# Mutating a nanobody against a Desulfovibrio phage tail protein

The target is a phage tail protein from Desulfovibrio, possibly just one domain of it. The site is mostly helical, with acidic and hydrophobic side chains, and also takes in a short loop and the C-terminus.

Target sequence: MPQIAYCTDEKGYYTHSEYCTTDPLESARQGHDVYVLPANGYIDAPSIADGCVAKRVNGAWVNVENHIGEKGYINGVPTEIKEYGPLPDGWRVIPPEPTLLDVQTAKRREINAGFDAALTASLTMPSRDTPPSVVELAIAIADFKADDPAGLTDLQSIHEARRASLLAAVDAATTIAEVQAISVTYAV

Starting nanobody (VHH, 124 residues): EVQLVESGGGLVQPGGSLRLSCAASGRIVRILGMGWYRQAPGKGRELVAGIRARSGRTGYADSVKGRFTISRDNAKNTLYLQMNSLRPEDTAVYYCAFKIIVLEDGVYEVKLYWGQGTLVTVSS

Computed backbone of the complex, before any changes:
């Protein structure tokens, strides 16, 4: 019966089996096949559990969890498993659910971005061009301030009052649904 | 309520000239800016020229630079567009727009007002 060698990679993880070659001189001397074992080969077969890979440790096969290729999240960060072993602490298969604070923070960001966009739109005539950069907005504000400082003050006050009303609604909300219902609009 | 009325459109030969006018009426707290737009059949509305209410600083679309001149008469709340060297591709409905602070129901608001449009046709 041909002898099988159970072979590992450089880290000791089982990769494949192969048939051993024979030692022709020793086989002739003993009158039966004498097999040659590769350096990374072992004669005992691994017993591989579902979801595991075998590793050769201290002369024996040990099962190690195999999650390679599994995708999930650690502390909200998308992560793919690339090494053998148990799943990391904090591993989750689905994205974490947002908290009320998370949703409020996102809504406040939307309200403040809306204020900047409303101010920009009020200082300029509508266009199909790309929205201005932070630098272009600063220049537009300075130019408008030189042209009509009282008009700029009136315009800022109008949008500041709207922003304050929206932020107050976020602060008053007690549920995610209440925050999501806040419609971020500025009259421009 | 604020209303904008355009006039001055019509039929003209290529190379000809037209002068558009747009008069604003109603209760206006402050004019922030003014502009002319155009919309050709099957196309979107595009900004042609803009002018700042106080300084009179102007800007033009590349397609009309050197041929069109925007101006205003702040005493009459009237916006003008002088169109010279007209081409068939200038054929469109032209709209004026005013960006205005108004007082509505006790609340100051920024609004963009549009005229009804005036047709300009450039054809032999």
């Amino acid at each position: 019966m041909p002898q099988i060698a159970y072979c590992t990679d450089e880290k000791g993880y089982y990769t494949h089996s192969e048939y051993c070659t024979t030692d022709p001189l020793e086989s002739a001397r003993q009158g039966h096949d004498v097999y040659v074992l590769p350096a990374n080969g072992y004669i005992d077969a691994p017993s591989i559990a579902d979801g595991c890979v075998a590793k050769r440790v201290n002369g024996a096969w040990v099962n190690v969890e195999n999650h390679i290729g599994e995708k999930g999240y650690i502390n909200g960060v998308p992560t793919e498993i690339k090494e053998y072993g148990p799943l990391p602490d904090g591993w989750r298969v689905i994205p974490p659910e947002p908290t009320l604070l998370d949703v409020q923070t996102a809504k406040r960001r939307e309200i403040n971005a809306g204020f900047d966009a409303a101010l920009t739109a009020s200082l300029t005539m509508p266009s199909r061009d790309t929205p201005p950069s932070v630098v272009e907005l600063a220049i537009a504000i300075a130019d408008f301030k030189a042209d009509d400082p009282a008009g700029l003050t009136d315009l800022q006050s109008i949008h500041e009052a709207r922003r304050a009303s929206l932020l107050a609604a976020v602060d008053a909300a007690t549920t995610i649904a209440e925050v999501q219902a806040i419609s971020v609009t500025y009259a421009v | 309520e604020v209303q904008l009325v355009e006039s001055g459109g019509g039929l003209v030969q290529p190379g000809g000239s037209l002068r558009l006018s747009c008069a604003a009426s109603g209760r206006i707290v402050r004019i922030l800016g003014m502009g002319w737009y155009r919309q050709a059949p099957g196309k979107g509305r595009e900004l042609v020229a803009g002018i700042r209410a106080r300084s009179g600083r102007t800007g033009y679309a590349d397609s009309v630079k050197g041929r069109f001149t925007i101006s205003r008469d702040n005493a009459k709340n009237t916006l003008y567009l002088q169109m010279n060297s007209l081409r068939p591709e200038d054929t469109a409905v032209y709209y004026c727009a005013f960006k205005i602070i108004v007082l509505e129901d006790g609340v100051y608001e920024v609004k963009l007002y549009w005229g009804q449009g005036t047709l300009v046709t450039v054809s032999s």

Every structure and binding effect described here is a computational prediction, not a measurement. Numbering runs sequentially along each chain and follows no antibody scheme. Each step mutates the best design so far, called the reference, and is compared with it.

1. With R52→Q in CDR2, the binder is predicted to bind the target much as before. The arginine only grazes target L123, D143, F144 and D147, and the glutamine similarly brushes A140 and D143, so there seems little to lose. Binder V110 also slips off target L155 without evident cost. The reference is unchanged.

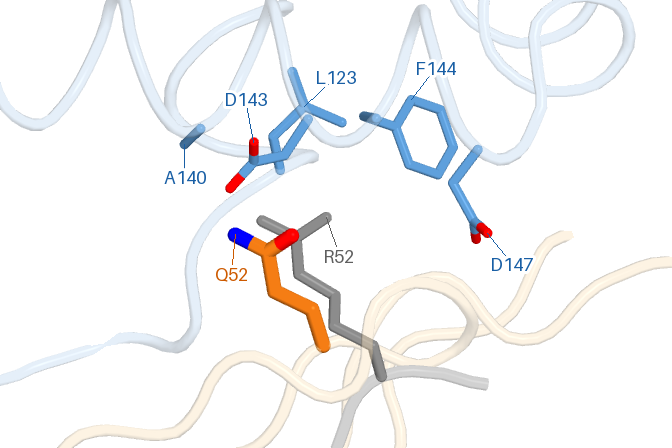
R52→Q, with the old side chain in gray, the new one in orange, and target L123, A140, D143, F144 and D147 in blue. These views use one predicted model apiece and draw its polar contacts as dashes; the text counts only contacts that most of the models share.

2. After S55→D in CDR2, the binder is expected to hold on far more loosely than the reference does. The serine hydrogen-bonds to target D147 and rests against it. The mutant cannot be placed reliably, but repulsion between neighbouring carboxylates is a plausible cause. S55 stays.

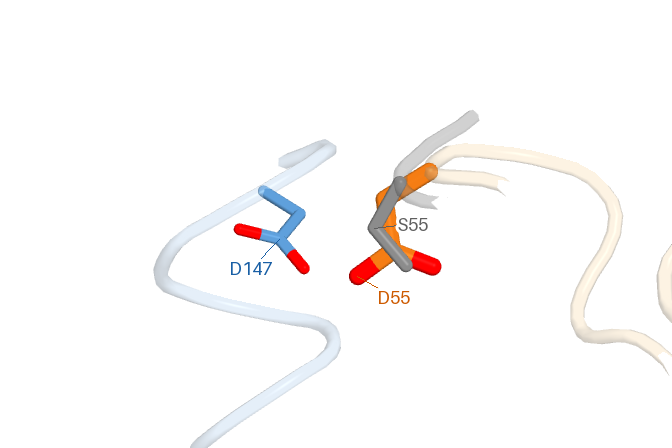
S55→D beside target D147.

3. For R30→Y in CDR1, the predicted binding outlook is strongly negative. The arginine forms salt bridges with target D148 and D154 and lies across A150 and G151. There is no trustworthy model of the tyrosine complex, so lost charge pairing is only an inference. The mutation is dropped.

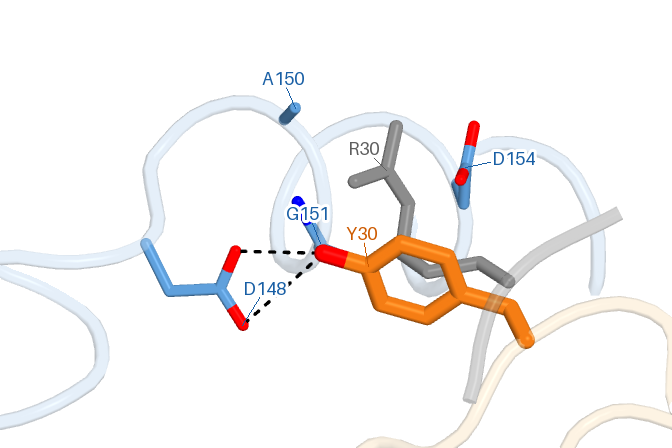
R30→Y with target D148, A150, G151 and D154.

4. The computed effect of G35→H in CDR1 on affinity is detrimental. The glycine sits just within reach of target M125, and the histidine version has no dependable pose. There may be too little room for a ring here. G35 is kept.

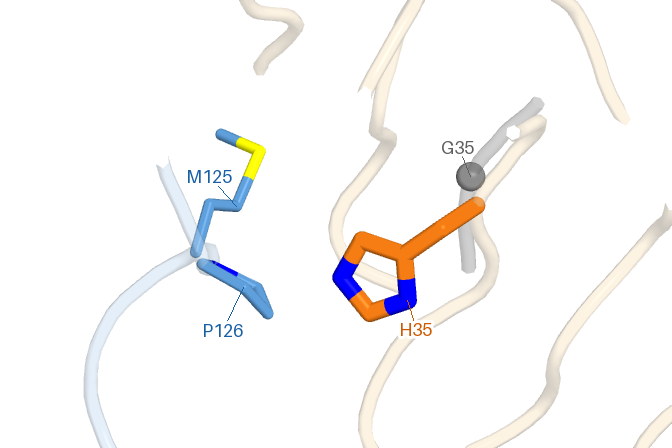
G35→H near target M125 and P126.

5. Bearing L32→E in CDR1 and R52→Y in CDR2, the binder is predicted to bind much less strongly. L32 leans on target L155, while R52 makes only glancing contacts, and where their replacements sit is uncertain. A carboxylate could be costly beside a hydrophobic residue on an acidic helix, but this step cannot divide the blame. Neither mutation is kept.

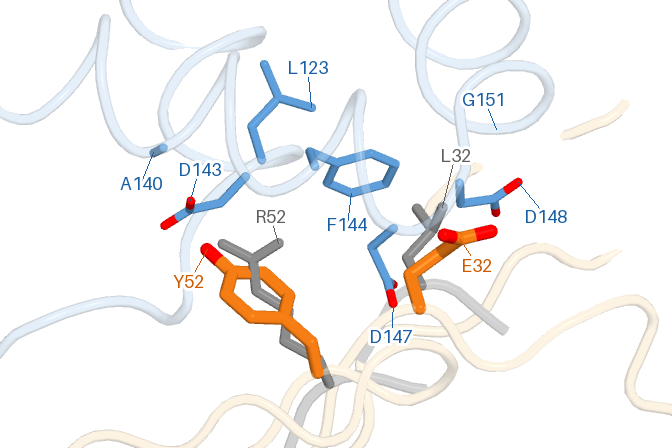
L32→E and R52→Y among target L123, A140, D143, F144, D147, D148 and G151.

6. With R30→K in CDR1 and L112→F in CDR3, the binder is expected to bind less readily. In the reference, R30 pairs with target D148 and D154, and L112 rests on target P126. The mutant yields no convincing complex. Lysine keeps the charge, so the cause may be the loss of arginine's reach and hydrogen-bonding geometry, the bulk of phenylalanine, or both. The reference stands.

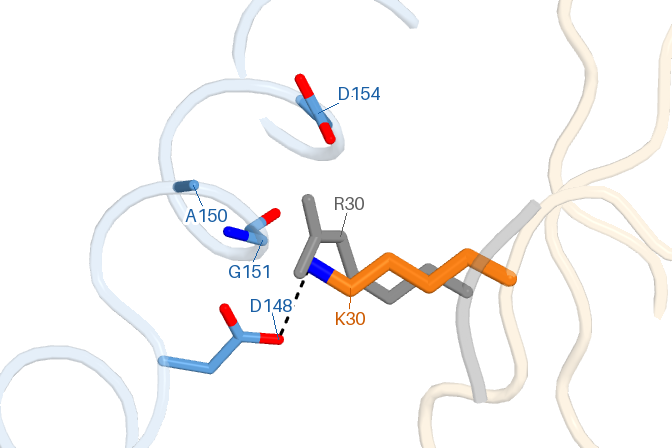
R30→K with target D148, A150, G151 and D154.

7. After S55→V, the modelled binder holds on about as tightly as the reference does. Valine still sits against target D147 but gives up the hydrogen bond. Meanwhile binder R52 settles onto target F144, and binder R57 loses its salt bridge to target D143. The serine's hydrogen bond thus looks dispensable, which points to charge as the problem in step 2. S55 remains.

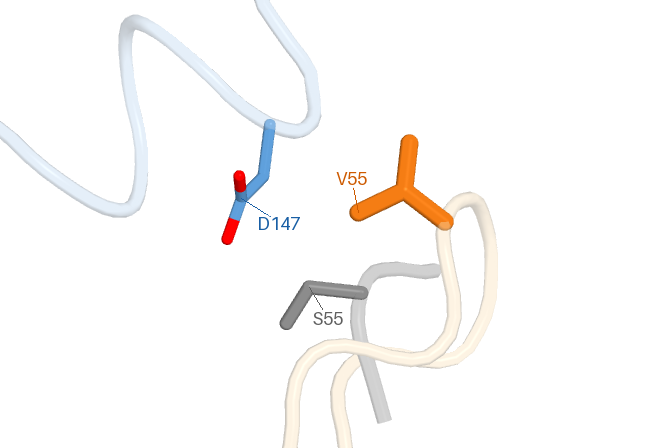
S55→V beside target D147.

8. For R30→I in CDR1 together with K99→N in CDR3, the predicted outlook is strongly negative. R30 supplies salt bridges, while K99 hydrogen-bonds to the backbone of target A121 and T124 and lies against S122. Both replacements are shorter and uncharged, so they probably cannot make the same contacts, though no reliable pose confirms this. Both are discarded.

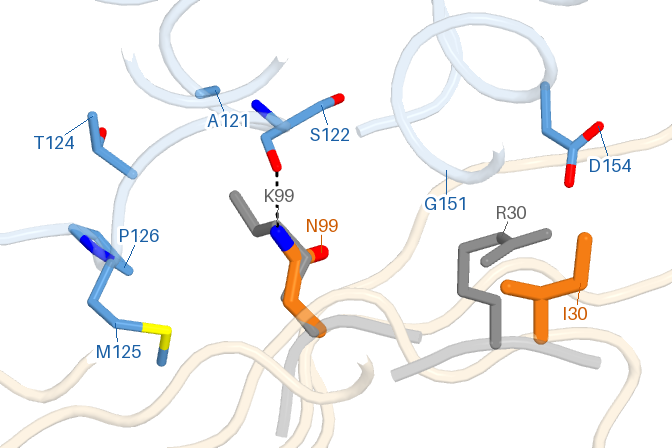
K99→N and R30→I with target A121, S122, T124, M125, P126, G151 and D154.

9. The computed effect of R54→A in CDR2 on affinity is beneficial. Alanine touches target D148, as the arginine does without forming a salt bridge. Nearby, binder R52 gains a hydrogen bond to the backbone of target L123 and contact with F144, while binder R57 loses its pairing with target D143. Trimming the side chain may let CDR2 seat better. This design becomes the reference.

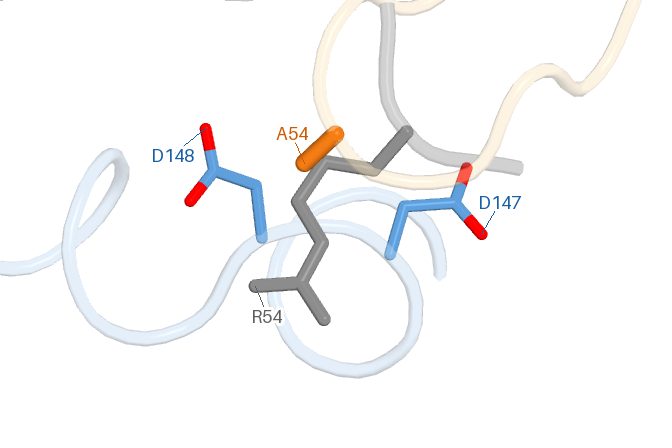
R54→A next to target D147 and D148.

10. Bearing R52→Y as its only new mutation, the binder is predicted to bind less strongly. In this reference, R52 hydrogen-bonds to the backbone of target L123, lies against F144 and forms a salt bridge with D147. Tyrosine trades these for packing against L123 and A140. Other contacts shift too: binder L32 moves from target L155 to F144, framework Y37 and L47 meet target M125, and binder R30 and A54 leave target A150 and D148, respectively. Since glutamine is tolerated in step 1, the ring may be pushing the binder into a poorer fit. R52 stays.

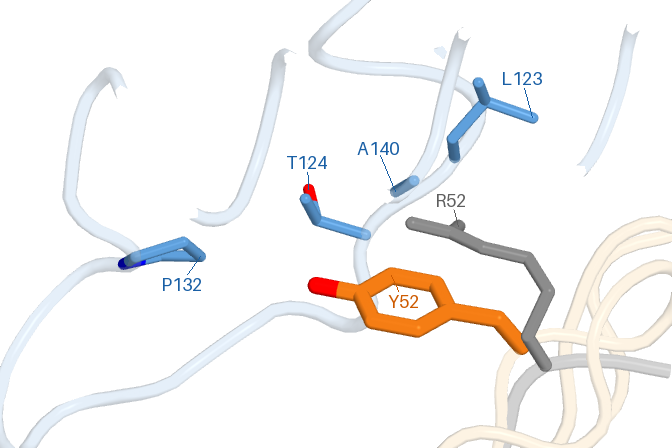
R52→Y, with the old binder laid onto the new pose, near target L123, T124, P132 and A140.

11. With K99→R in CDR3, the binder is now expected to bind more readily. Arginine keeps the lysine's hydrogen bonds to the backbone of target A121 and T124 and its contact with S122, and adds a bond to the backbone of the C-terminal V188. Its broad guanidinium group seems well suited to bridging these separate stretches of chain. Binder L32 also gains contact with target F144, and binder S55 a hydrogen bond to target D147. R99 joins A54 in the reference.

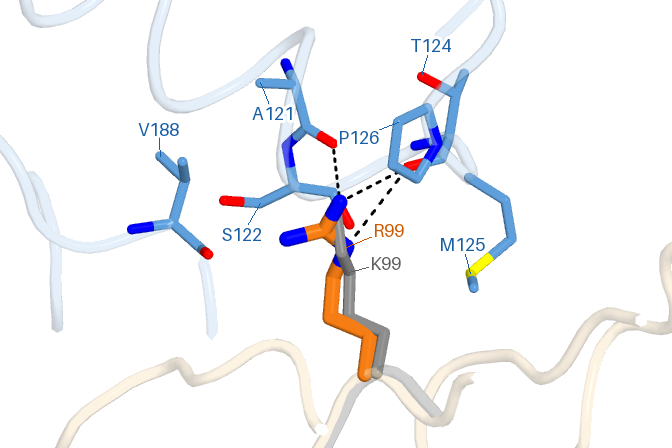
K99→R with target A121, S122, T124, M125, P126 and V188.

12. After R99→S, the modelled binder holds on far more loosely than the reference does. Serine only skims target S122 and M125, and the hydrogen bonds to A121, T124 and V188 disappear. Binder V110 also loses its packing against target V188. This single mutation suggests that position 99 needs a donor long enough to reach the target backbone. R99 is retained.

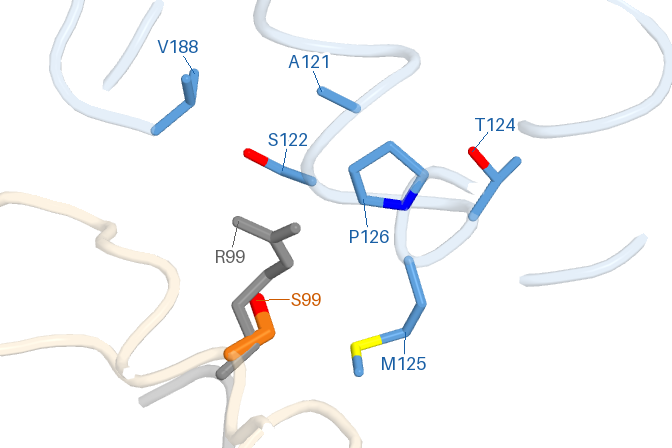
R99→S with target A121, S122, T124, M125, P126 and V188.

13. For R52→P, the predicted outlook is neutral. Proline gives up the arginine's packing against target F144 and its salt bridge with D147, which it now scarcely reaches, while binder R57 picks up contact with target D143. The contacts do not explain why this costs so little. The result does fit the idea that tyrosine's trouble is its bulky ring. The reference keeps R52.

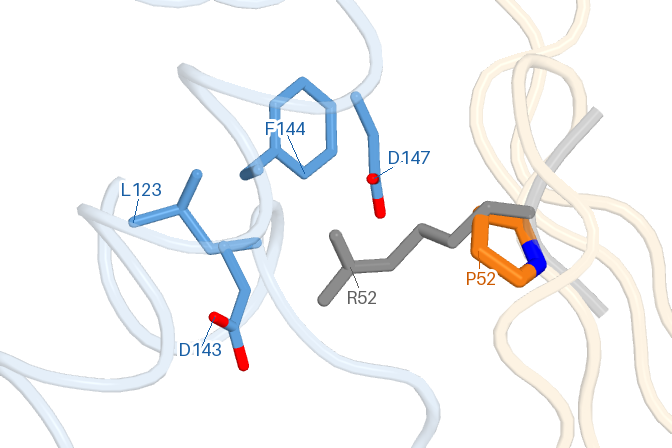
R52→P near target L123, D143, F144 and D147.

14. From R57→K in CDR2, essentially no effect on affinity is expected. In this reference the arginine rests against target D147 and pairs with its charge, whereas lysine forms salt bridges with both D143 and D147. Either cation apparently suits this acidic patch, and an added salt bridge need not bring a gain. R57 stays.

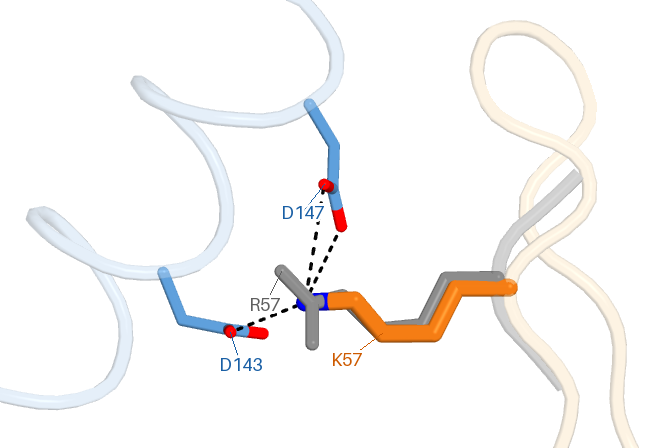
R57→K with target D143 and D147.

15. Bearing G33→N in CDR1 and K111→F in CDR3, the binder is predicted to bind more strongly. G33 hardly reaches target M125, whereas asparagine nestles against it and hydrogen-bonds to the backbone of L123. K111 only brushes target V188, whereas phenylalanine lies on A187. Binder V110 loses its packing against target V188. Both mutations turn marginal contacts into closer ones, so either or both could be responsible. They go into the reference together.

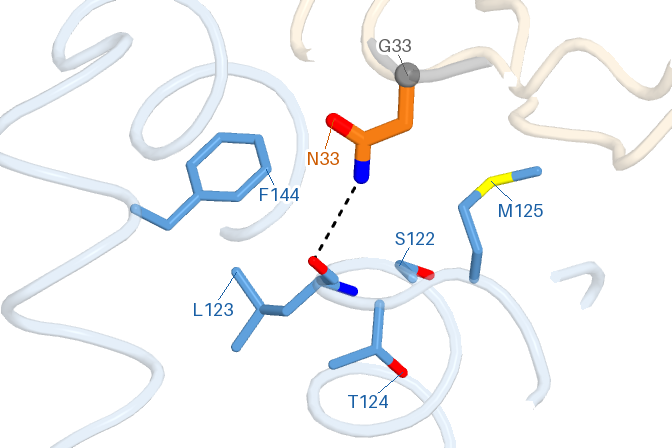
G33→N among target S122, L123, T124, M125 and F144.

16. With R30→Y in CDR1 and I101→V in CDR3, the binder is expected to bind far less readily. Tyrosine touches and hydrogen-bonds to target D154, but loses the arginine's salt bridge there and its packing against A150 and G151. I101 sits against target D154 and I158, while the shorter valine only grazes I158. Binder N33 also loses its bond to the backbone of target L123. Step 3 suggests the tyrosine could be enough to explain the drop, leaving the valine's share unknown. Neither is kept.

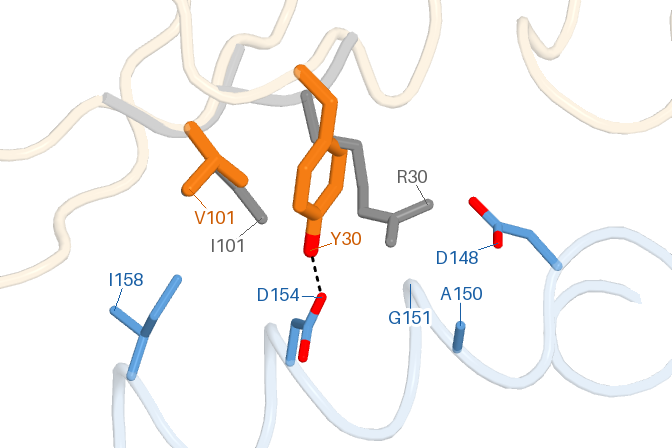
R30→Y and I101→V with target D148, A150, G151, D154 and I158.

The best design overall comes from step 15 and carries G33→N, R54→A, K99→R and K111→F. It is predicted to bind far better than the starting nanobody, with moderate confidence in the modelled interface.

Final sequence: EVQLVESGGGLVQPGGSLRLSCAASGRIVRILNMGWYRQAPGKGRELVAGIRAASGRTGYADSVKGRFTISRDNAKNTLYLQMNSLRPEDTAVYYCAFRIIVLEDGVYEVFLYWGQGTLVTVSS

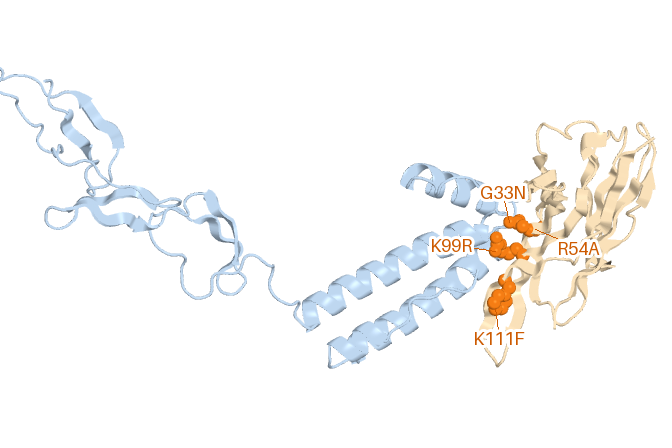
The whole final complex, with the target in pale blue, the binder in pale orange and the side chains that differ from the start as orange spheres.

Against this target, the predictions favor arginine at binder positions 99 and 30. In the final model, R99 hydrogen-bonds to the backbone of target A121, S122, T124 and V188. Lysine does less well there, and serine far worse. R30 pairs with target D154 and covers A150 and G151. Every design that replaces it fares worse, although only tyrosine is tested alone.

Around these anchors, the models show mostly hydrophobic packing. Binder L32, I101, Y108 and V110 cover target L155 and I158, while binder Y37 and L112 cover target M125 and P126. None of these is mutated alone, so their roles rest mainly on the structures. N33 and F111 are favored as a pair, with a small polar side chain reaching the backbone of target L123 and an aromatic one lying on A187.

CDR2, facing target D143, D147 and D148, is more forgiving. The predictions prefer alanine to arginine at 54, and accept serine or valine at 55, arginine or lysine at 57, and arginine, glutamine or proline at 52. They argue against an acid at 55 (and possibly at 32), a bulky ring at 35 or 52, and giving up the long, positively charged side chains at 30 and 99.